Reading mutations in a minibinder for a pentapeptide repeat protein

A phenylalanine, flanked by another phenylalanine and an arginine, marks the binding site on this pentapeptide repeat-containing protein from Alphaproteobacteria. The binder has 91 residues and three helices. All structures and binding effects here are computer predictions, not measurements.

Target: MPDRRPQYDDEEHLGISFFRRSVVGDLSNLTLPRTFFGRSEIRDTRFRNTDLRESNFCWNDFVGIDFSHAVLRDCDLRASMFERVSFVEADLASADLRRSRFTNCRFDRASMEGAVLTREQGKTIALSAAQIAAVKWVDNEGEEPEGG

Starting binder: REGFFRRYPYTKGDLEEIIERFFSNLATQREDVRKNPNYSEEEKESLYAQLDSRENEVYELLDQGALDFEVANDLAYAFAQHFIEFLKKNR

Here is the predicted structure of the unmutated complex.
């Protein structure tokens, strides 16, 4: 019998995927690195204290989401809508937020070292002086992420 | 503007990515089971059997030529939900 299992090279194991899904629930206190959400609507969902590092969240609608204390380090959060989302005390270090819109979102005490935002986006969200100093401000939105 | 991102057609690449992530996530879950000190060997064997069963389901669909995008995406979603339940049981 030929080997039917796809070969995966040296890359880190990929996490779970939600593609073109509606997601509602409680995903708090979990370890879910390298998770993929694509073309999905995530509503009224809790990710409190959840480790989501290195996840791809491009091209989604996030509505009523609790990312408080979540680890979002190195996440790709581009090209998405965030409405009524809490990033309170979340770790957003090195996350890419370009091309995303934020309405009624909180960033209180979130770690934003090296997070990528445009200066225009910065006008739409409330950041502390320390957060403003930590963000990597860019002049343009860069290339549109794949999956759109 | 509800769910407008969900209206884009899927591509052949989308199917390949879903399949790739499915097998990669199975490998991750096998490793998580292997490393978990709270499971007895009997519990680990039961979990391995469940993972094997899911993998075999995909191979059967491939053999039958029945794995299109909608089927693959539904399997990935069901697997994601089971994986989350697994993690919640073991957090």
């Amino acid at each position: 019998m030929p080997d039917r299992r796809p070969q995966y090279d040296d890359e880190e194991h990929l996490g779970i995927s939600f593609f073109r899904r509606s997601v509602v629930g409680d995903l708090s206190n979990l370890t879910l690195p390298r998770t993929f959400f694509g073309r999905s609507e995530i509503r009224d969902t809790r990710f409190r204290n959840t480790d989501l590092r290195e996840s791809n969240f491009c091209w989604n609608d996030f509505v009523g989401i609790d990312f408080s204390h979540a680890v979002l380090r190195d996440c790709d959060l581009r090209a998405s809508m965030f409405e009524r989302v809490s990033f309170v005390e979340a770790d957003l270090a090195s996350a890419d937020l370009r091309r995303s819109r934020f309405t009624n979102c909180r960033f209180d005490r979130a770690s934003m070292e090296g997070a990528v935002l445009t200066r225009e986006q910065g006008k739409t969200i409330a950041l502390s002086a320390a957060q403003i100093a930590a963000v990597k401000w860019v002049d343009n939105e860069g290339e549109e992420p794949e999956g759109g | 503007r509800e769910g407008f991102f969900r209206r884009y057609p899927y591509t052949k690449g989308d199917l390949e990515e879903i399949i790739e992530r499915f097998f990669s996530n199975l490998a991750t879950q096998r490793e998580d089971v292997r490393k978990n000190p709270n499971y007895s060997e009997e519990e680990k064997e039961s979990l391995y059997a469940q993972l094997d069963s899911r993998e075999n389901e995909v191979y059967e669909l491939l053999d039958q030529g029945a794995l299109d995008f909608e089927v693959a995406n539904d399997l990935a979603y069901a697997f994601a939900q089971h994986f989350i339940e697994f993690l919640k049981k073991n957090r």

Mutations are always in the binder. Each mutant is compared with the parent sequence, the best design so far.

Problem: T28 in helix 1 grazes target H13 and L14, while I84 in helix 3 rests on target I16, F18 and L27. What does T28→L + I84→E do?

Solution: The predicted loss is large, with no reliable placement of the binder. Burying a carboxylate among hydrophobic side chains is the likely cost, though T28→L may contribute.

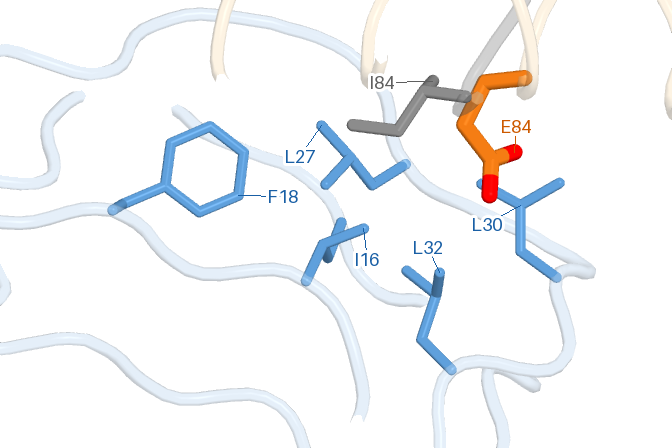
I84→E, overlaid on the parent's pose near target I16, F18 and L27, with the old side chain gray, the new orange and target residues blue. In every panel, a dashed line is a polar contact in that particular model; only those that persist from model to model count as bonds in the text.

Problem: N25 in helix 1 lies against target G15 and I16, and N73 in helix 3 hydrogen-bonds with target F19 and R21 through backbone atoms. How does N25→I + N73→Y fare?

Solution: It is far less likely to bind, by the model, which finds no convincing arrangement. Branched or bulky replacements may not fit so near the target's backbone.

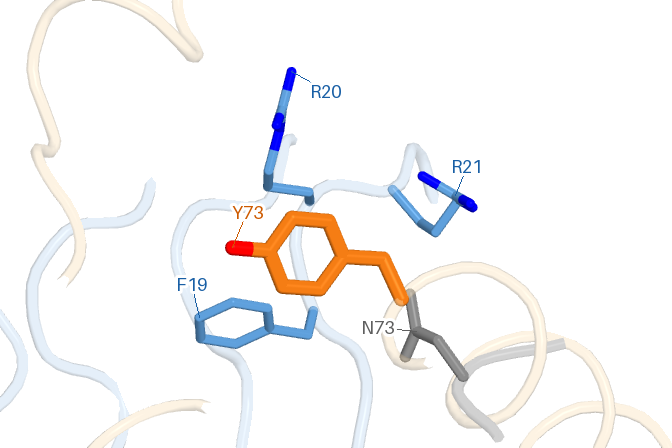
N73→Y beside target F19, R20 and R21.

Problem: Loop residue E2 sits near the like-charged target E41, and I18 in helix 1 contacts target F19. What follows from E2→K + I18→S?

Solution: A predicted loss follows. K2 finds no lasting partner and S18 hardly reaches F19. Losing hydrophobic cover on that ring probably outweighs any relief of repulsion.

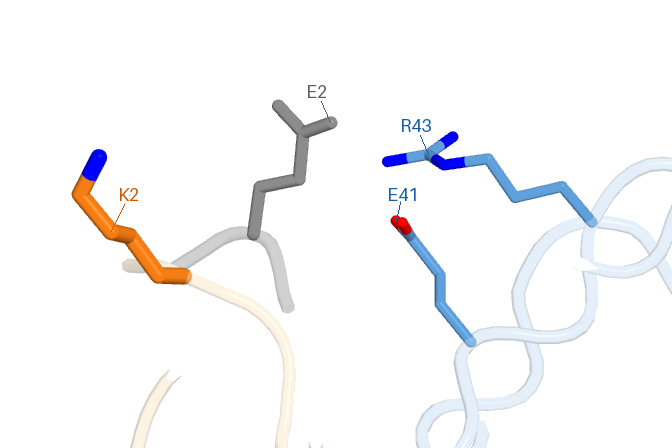
E2→K with target E41 and R43.

Problem: E20 in helix 1 leans on target L14, and N73 bonds with target F19 and R21. What about E20→Q + N73→D?

Solution: This mutant is less likely to bind, by the model. Q20 meets target Y8, and D73 forms a salt bridge with target R21. That may poorly replace asparagine's hydrogen bonds, since aspartate cannot donate one to the F19 backbone.

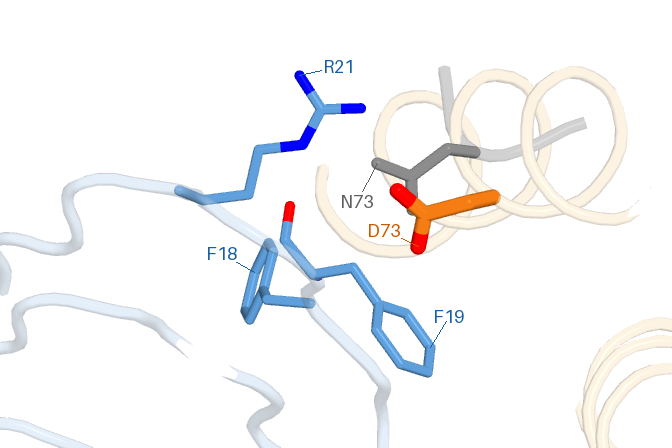
N73→D among target F18, F19 and R21.

Problem: N25 touches target G15 and I16, and L87 in helix 3 touches target L32. What is the effect of N25→D + L87→F?

Solution: The result is a predicted loss, with an uncertain binding position. A charge against the target's backbone or an oversized ring at L32 could be responsible.

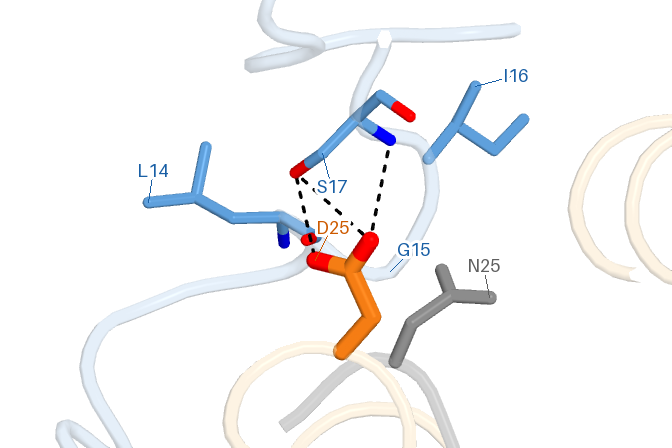
N25→D alongside target L14, G15, I16 and S17.

Problem: E20 contacts target L14, while the terminal R91 bonds to the backbone of target S28 and touches N29. How does E20→R + R91→Q compare?

Solution: It gives a predicted gain and becomes the parent sequence. R20 forms a salt bridge with target E12, and Q91 bonds to the backbone of target T31. The charge reversal plausibly suits this acidic loop, although neither mutation is tested alone.

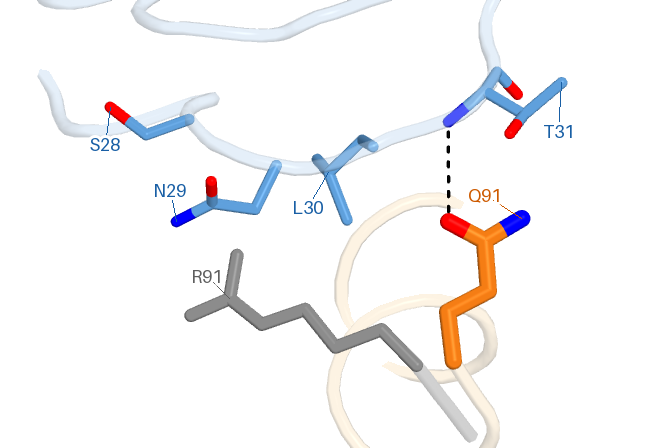
R91→Q near target S28, N29, L30 and T31.

Problem: Y59 in helix 2 lies on target R5, and F83 in helix 3 on target I16 and L32. What comes of Y59→R + F83→Y?

Solution: The mutant is more likely to bind, by the model, and both mutations are kept. R59 only brushes target P6, and Y83 retains only I16, which hardly explains the gain. Helix 1 may settle better, as binder R21 now meets target S17 and T28 bonds to the backbone of target H13.

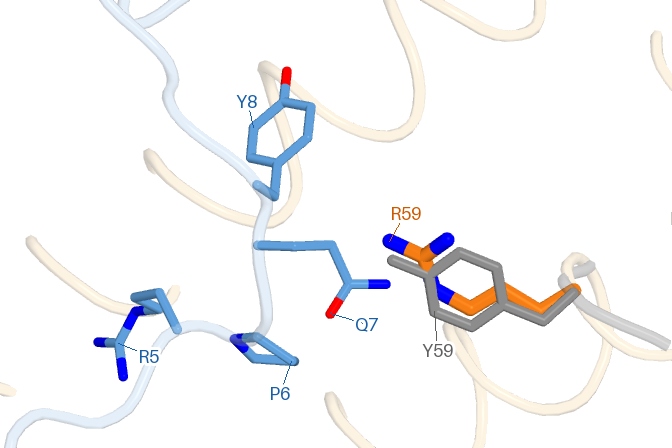
Y59→R with target R5, P6, Q7 and Y8.

Problem: L26 in helix 1 has no consistent target partner, and E55 in helix 2 skims target P6. What does L26→A + E55→V do?

Solution: A predicted gain makes this the new parent sequence. Both A26 and V55 touch target Y8, and T28 now hydrogen-bonds to target D10. Trimming the leucine and removing a charge may together make a nonpolar seat for the tyrosine ring.

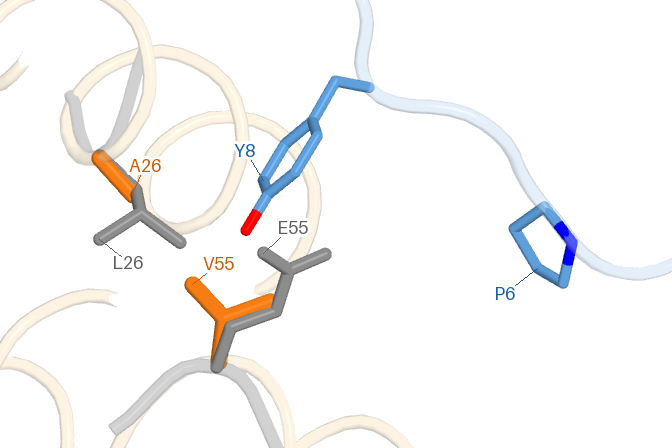
E55→V and L26→A with target P6 and Y8.

Problem: In helix 3, D74 forms a salt bridge with target R21, and A80 sits against target I16 and F18. How does D74→Y + A80→V fare?

Solution: The model predicts a large loss and cannot dock the mutant dependably. Tyrosine gives up the charge pair, and valine may crowd a space sized for alanine. Either could suffice.

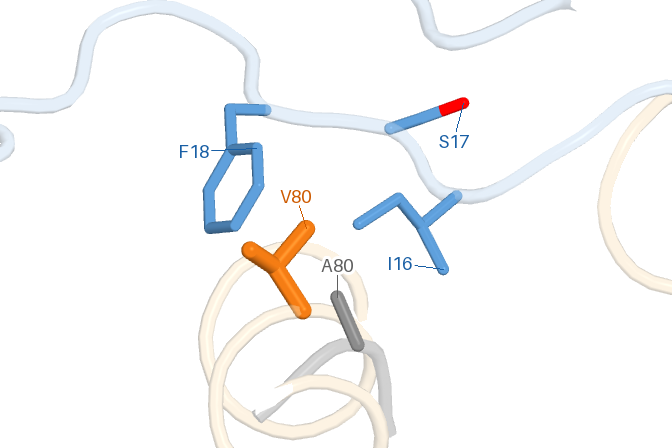
A80→V, overlaid on the parent's pose, near target I16, S17 and F18.

Problem: Neither E31 in helix 1 nor E60 in helix 2 holds a steady target contact. What happens with E31→R + E60→D?

Solution: Predicted binding is about unchanged, so the parent sequence stays. R31 pairs with target D10 and bonds to H13, while D60 pairs with target R4. T28 loses its bond to D10, so contacts may simply be traded.

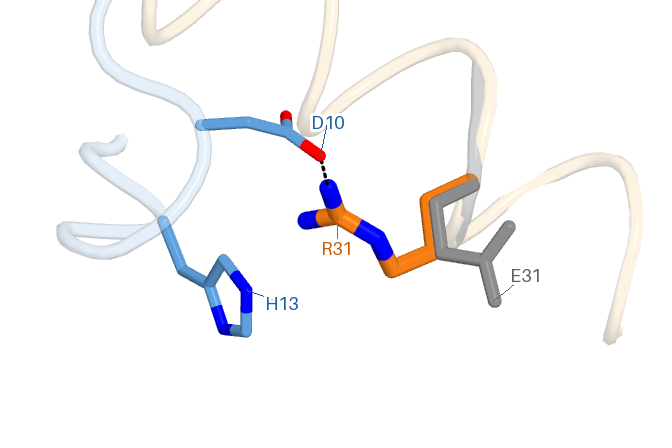
E31→R beside target D10 and H13.

Problem: D14 in helix 1 touches target F19 and forms a salt bridge with target R39, while E31 has no regular partner. What about D14→E + E31→R?

Solution: This pair is less likely to bind, by the model. E14 keeps both contacts, but R31 finds none, and T28 slips off target H13. The longer acid may displace helix 1.

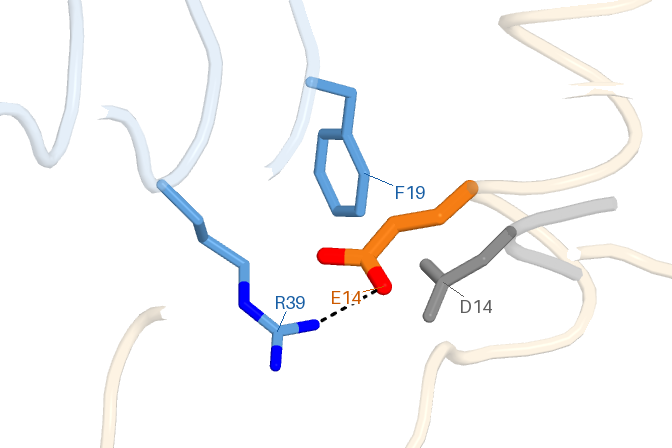
D14→E with target F19 and R39.

Problem: S24 in helix 1 rests on target L14 and bonds to its backbone, while E31 is unengaged. How does S24→N + E31→R compare?

Solution: The prediction barely moves, and neither mutation is kept. N24 adds a bond to the backbone of target D9, and R31 engages target D10 and H13. Again T28 releases D10, perhaps cancelling the benefit.

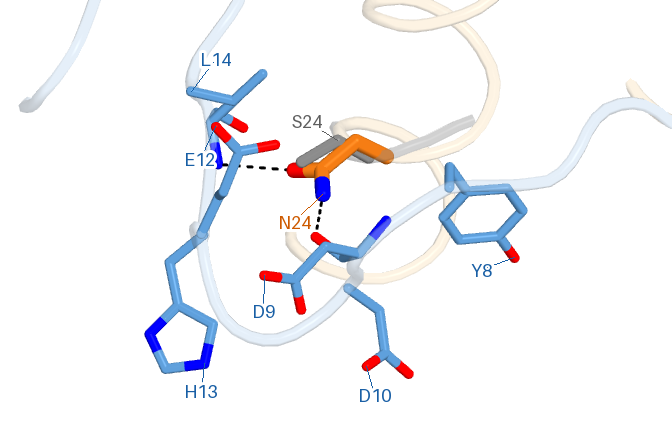
S24→N among target Y8, D9, D10, E12, H13 and L14.

Problem: D14 meets target F19 and R39. N25 now bonds to the backbone of target L14 and G15, besides touching G15 and I16. What does D14→E + N25→S do?

Solution: It brings a predicted loss. E14 preserves its contacts, and S25 stays against G15 and I16 but lacks the hydrogen bonds, probably being too short. Since both D14→E mutants lose ground, that mutation is also suspect.

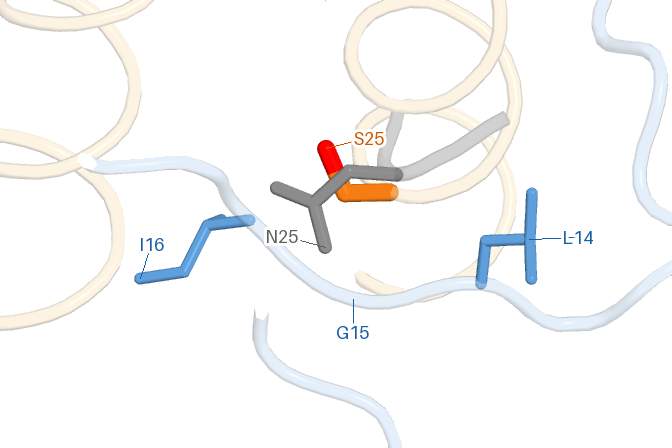
N25→S beside target L14, G15 and I16.

Problem: E2 has no stable partner, and Y83 now just grazes target I16. What follows from E2→L + Y83→K?

Solution: Binding becomes less likely, by the model. Yet L2 lies against target E41, R43, D61 and V63, and K83 against I16. A charge beside that isoleucine may be costly, as may T28's lost contacts with target D10 and H13.

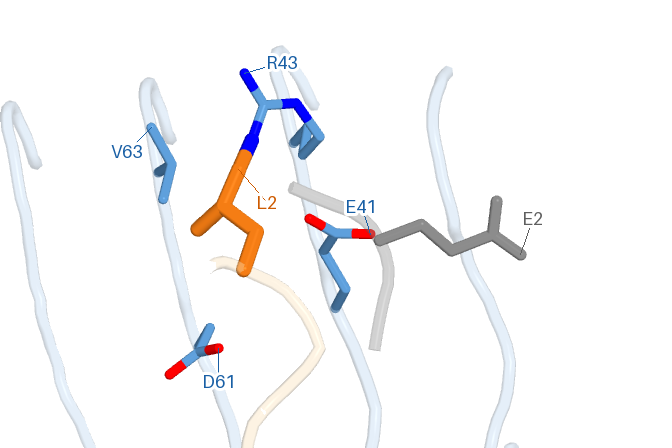
E2→L, with the old binder overlaid on the new pose, near target E41, R43, D61 and V63.

Problem: Loop residue R7 brushes target R20, and S24 holds target L14. How does R7→K + S24→N fare?

Solution: The model sees essentially no change, and the parent sequence stands. K7 has no steady partner, while N24 bonds to the backbone of target H13 and L14. Serine and asparagine seem to serve about equally here.

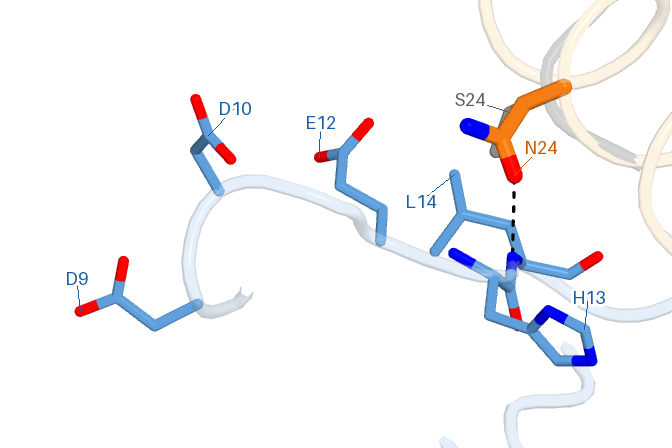
S24→N with target D9, D10, E12, H13 and L14.

Problem: Loop residue P9 lightly touches target R39, and A27 in helix 1 lies on target D10. What is the effect of P9→E + A27→H?

Solution: The prediction stays about level, so neither mutation is adopted. E9 makes no lasting contact, and H27 still meets D10. Both positions appear tolerant, although V55 loses touch with target Y8.

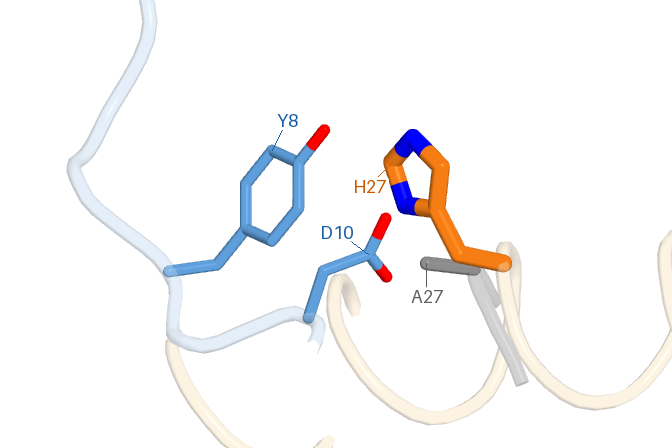
A27→H near target Y8 and D10.

The best design overall carries E20→R + L26→A + E55→V + Y59→R + F83→Y + R91→Q. It shows a large predicted gain over the start, with a confidently modelled interface.

Final binder: REGFFRRYPYTKGDLEEIIRRFFSNAATQREDVRKNPNYSEEEKESLYAQLDSRVNEVRELLDQGALDFEVANDLAYAFAQHYIEFLKKNQ

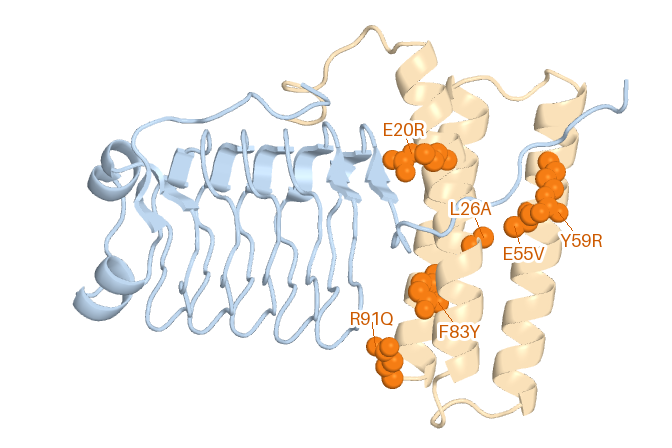
The final complex, with the target pale blue, the binder pale orange and side chains that differ from the start as orange spheres.

The predictions favor nonpolar cover for the target's hydrophobic side chains: binder I18 and F69 on target F19, Y77 and a small A80 on F18, I84 on I16 and L27, and L87 on L32. Compact A26 and V55 suit target Y8. Along the target's backbone, they favor small polar residues, namely asparagine at binder positions 25 and 73, serine or asparagine at 24, and threonine at 28. The favored charge pairs are binder D14 with target R39, binder R20 with target E12, and binder D74 with target R21.

Because mutations come in pairs, individual blame remains an inference. Still, the predictions argue against charges in the hydrophobic patch, extra bulk at binder position 80, a longer acid at 14, a smaller polar residue at 18, and replacing N25, N73 or D74. Extra salt bridges at the edge of the site bring no clear predicted gain.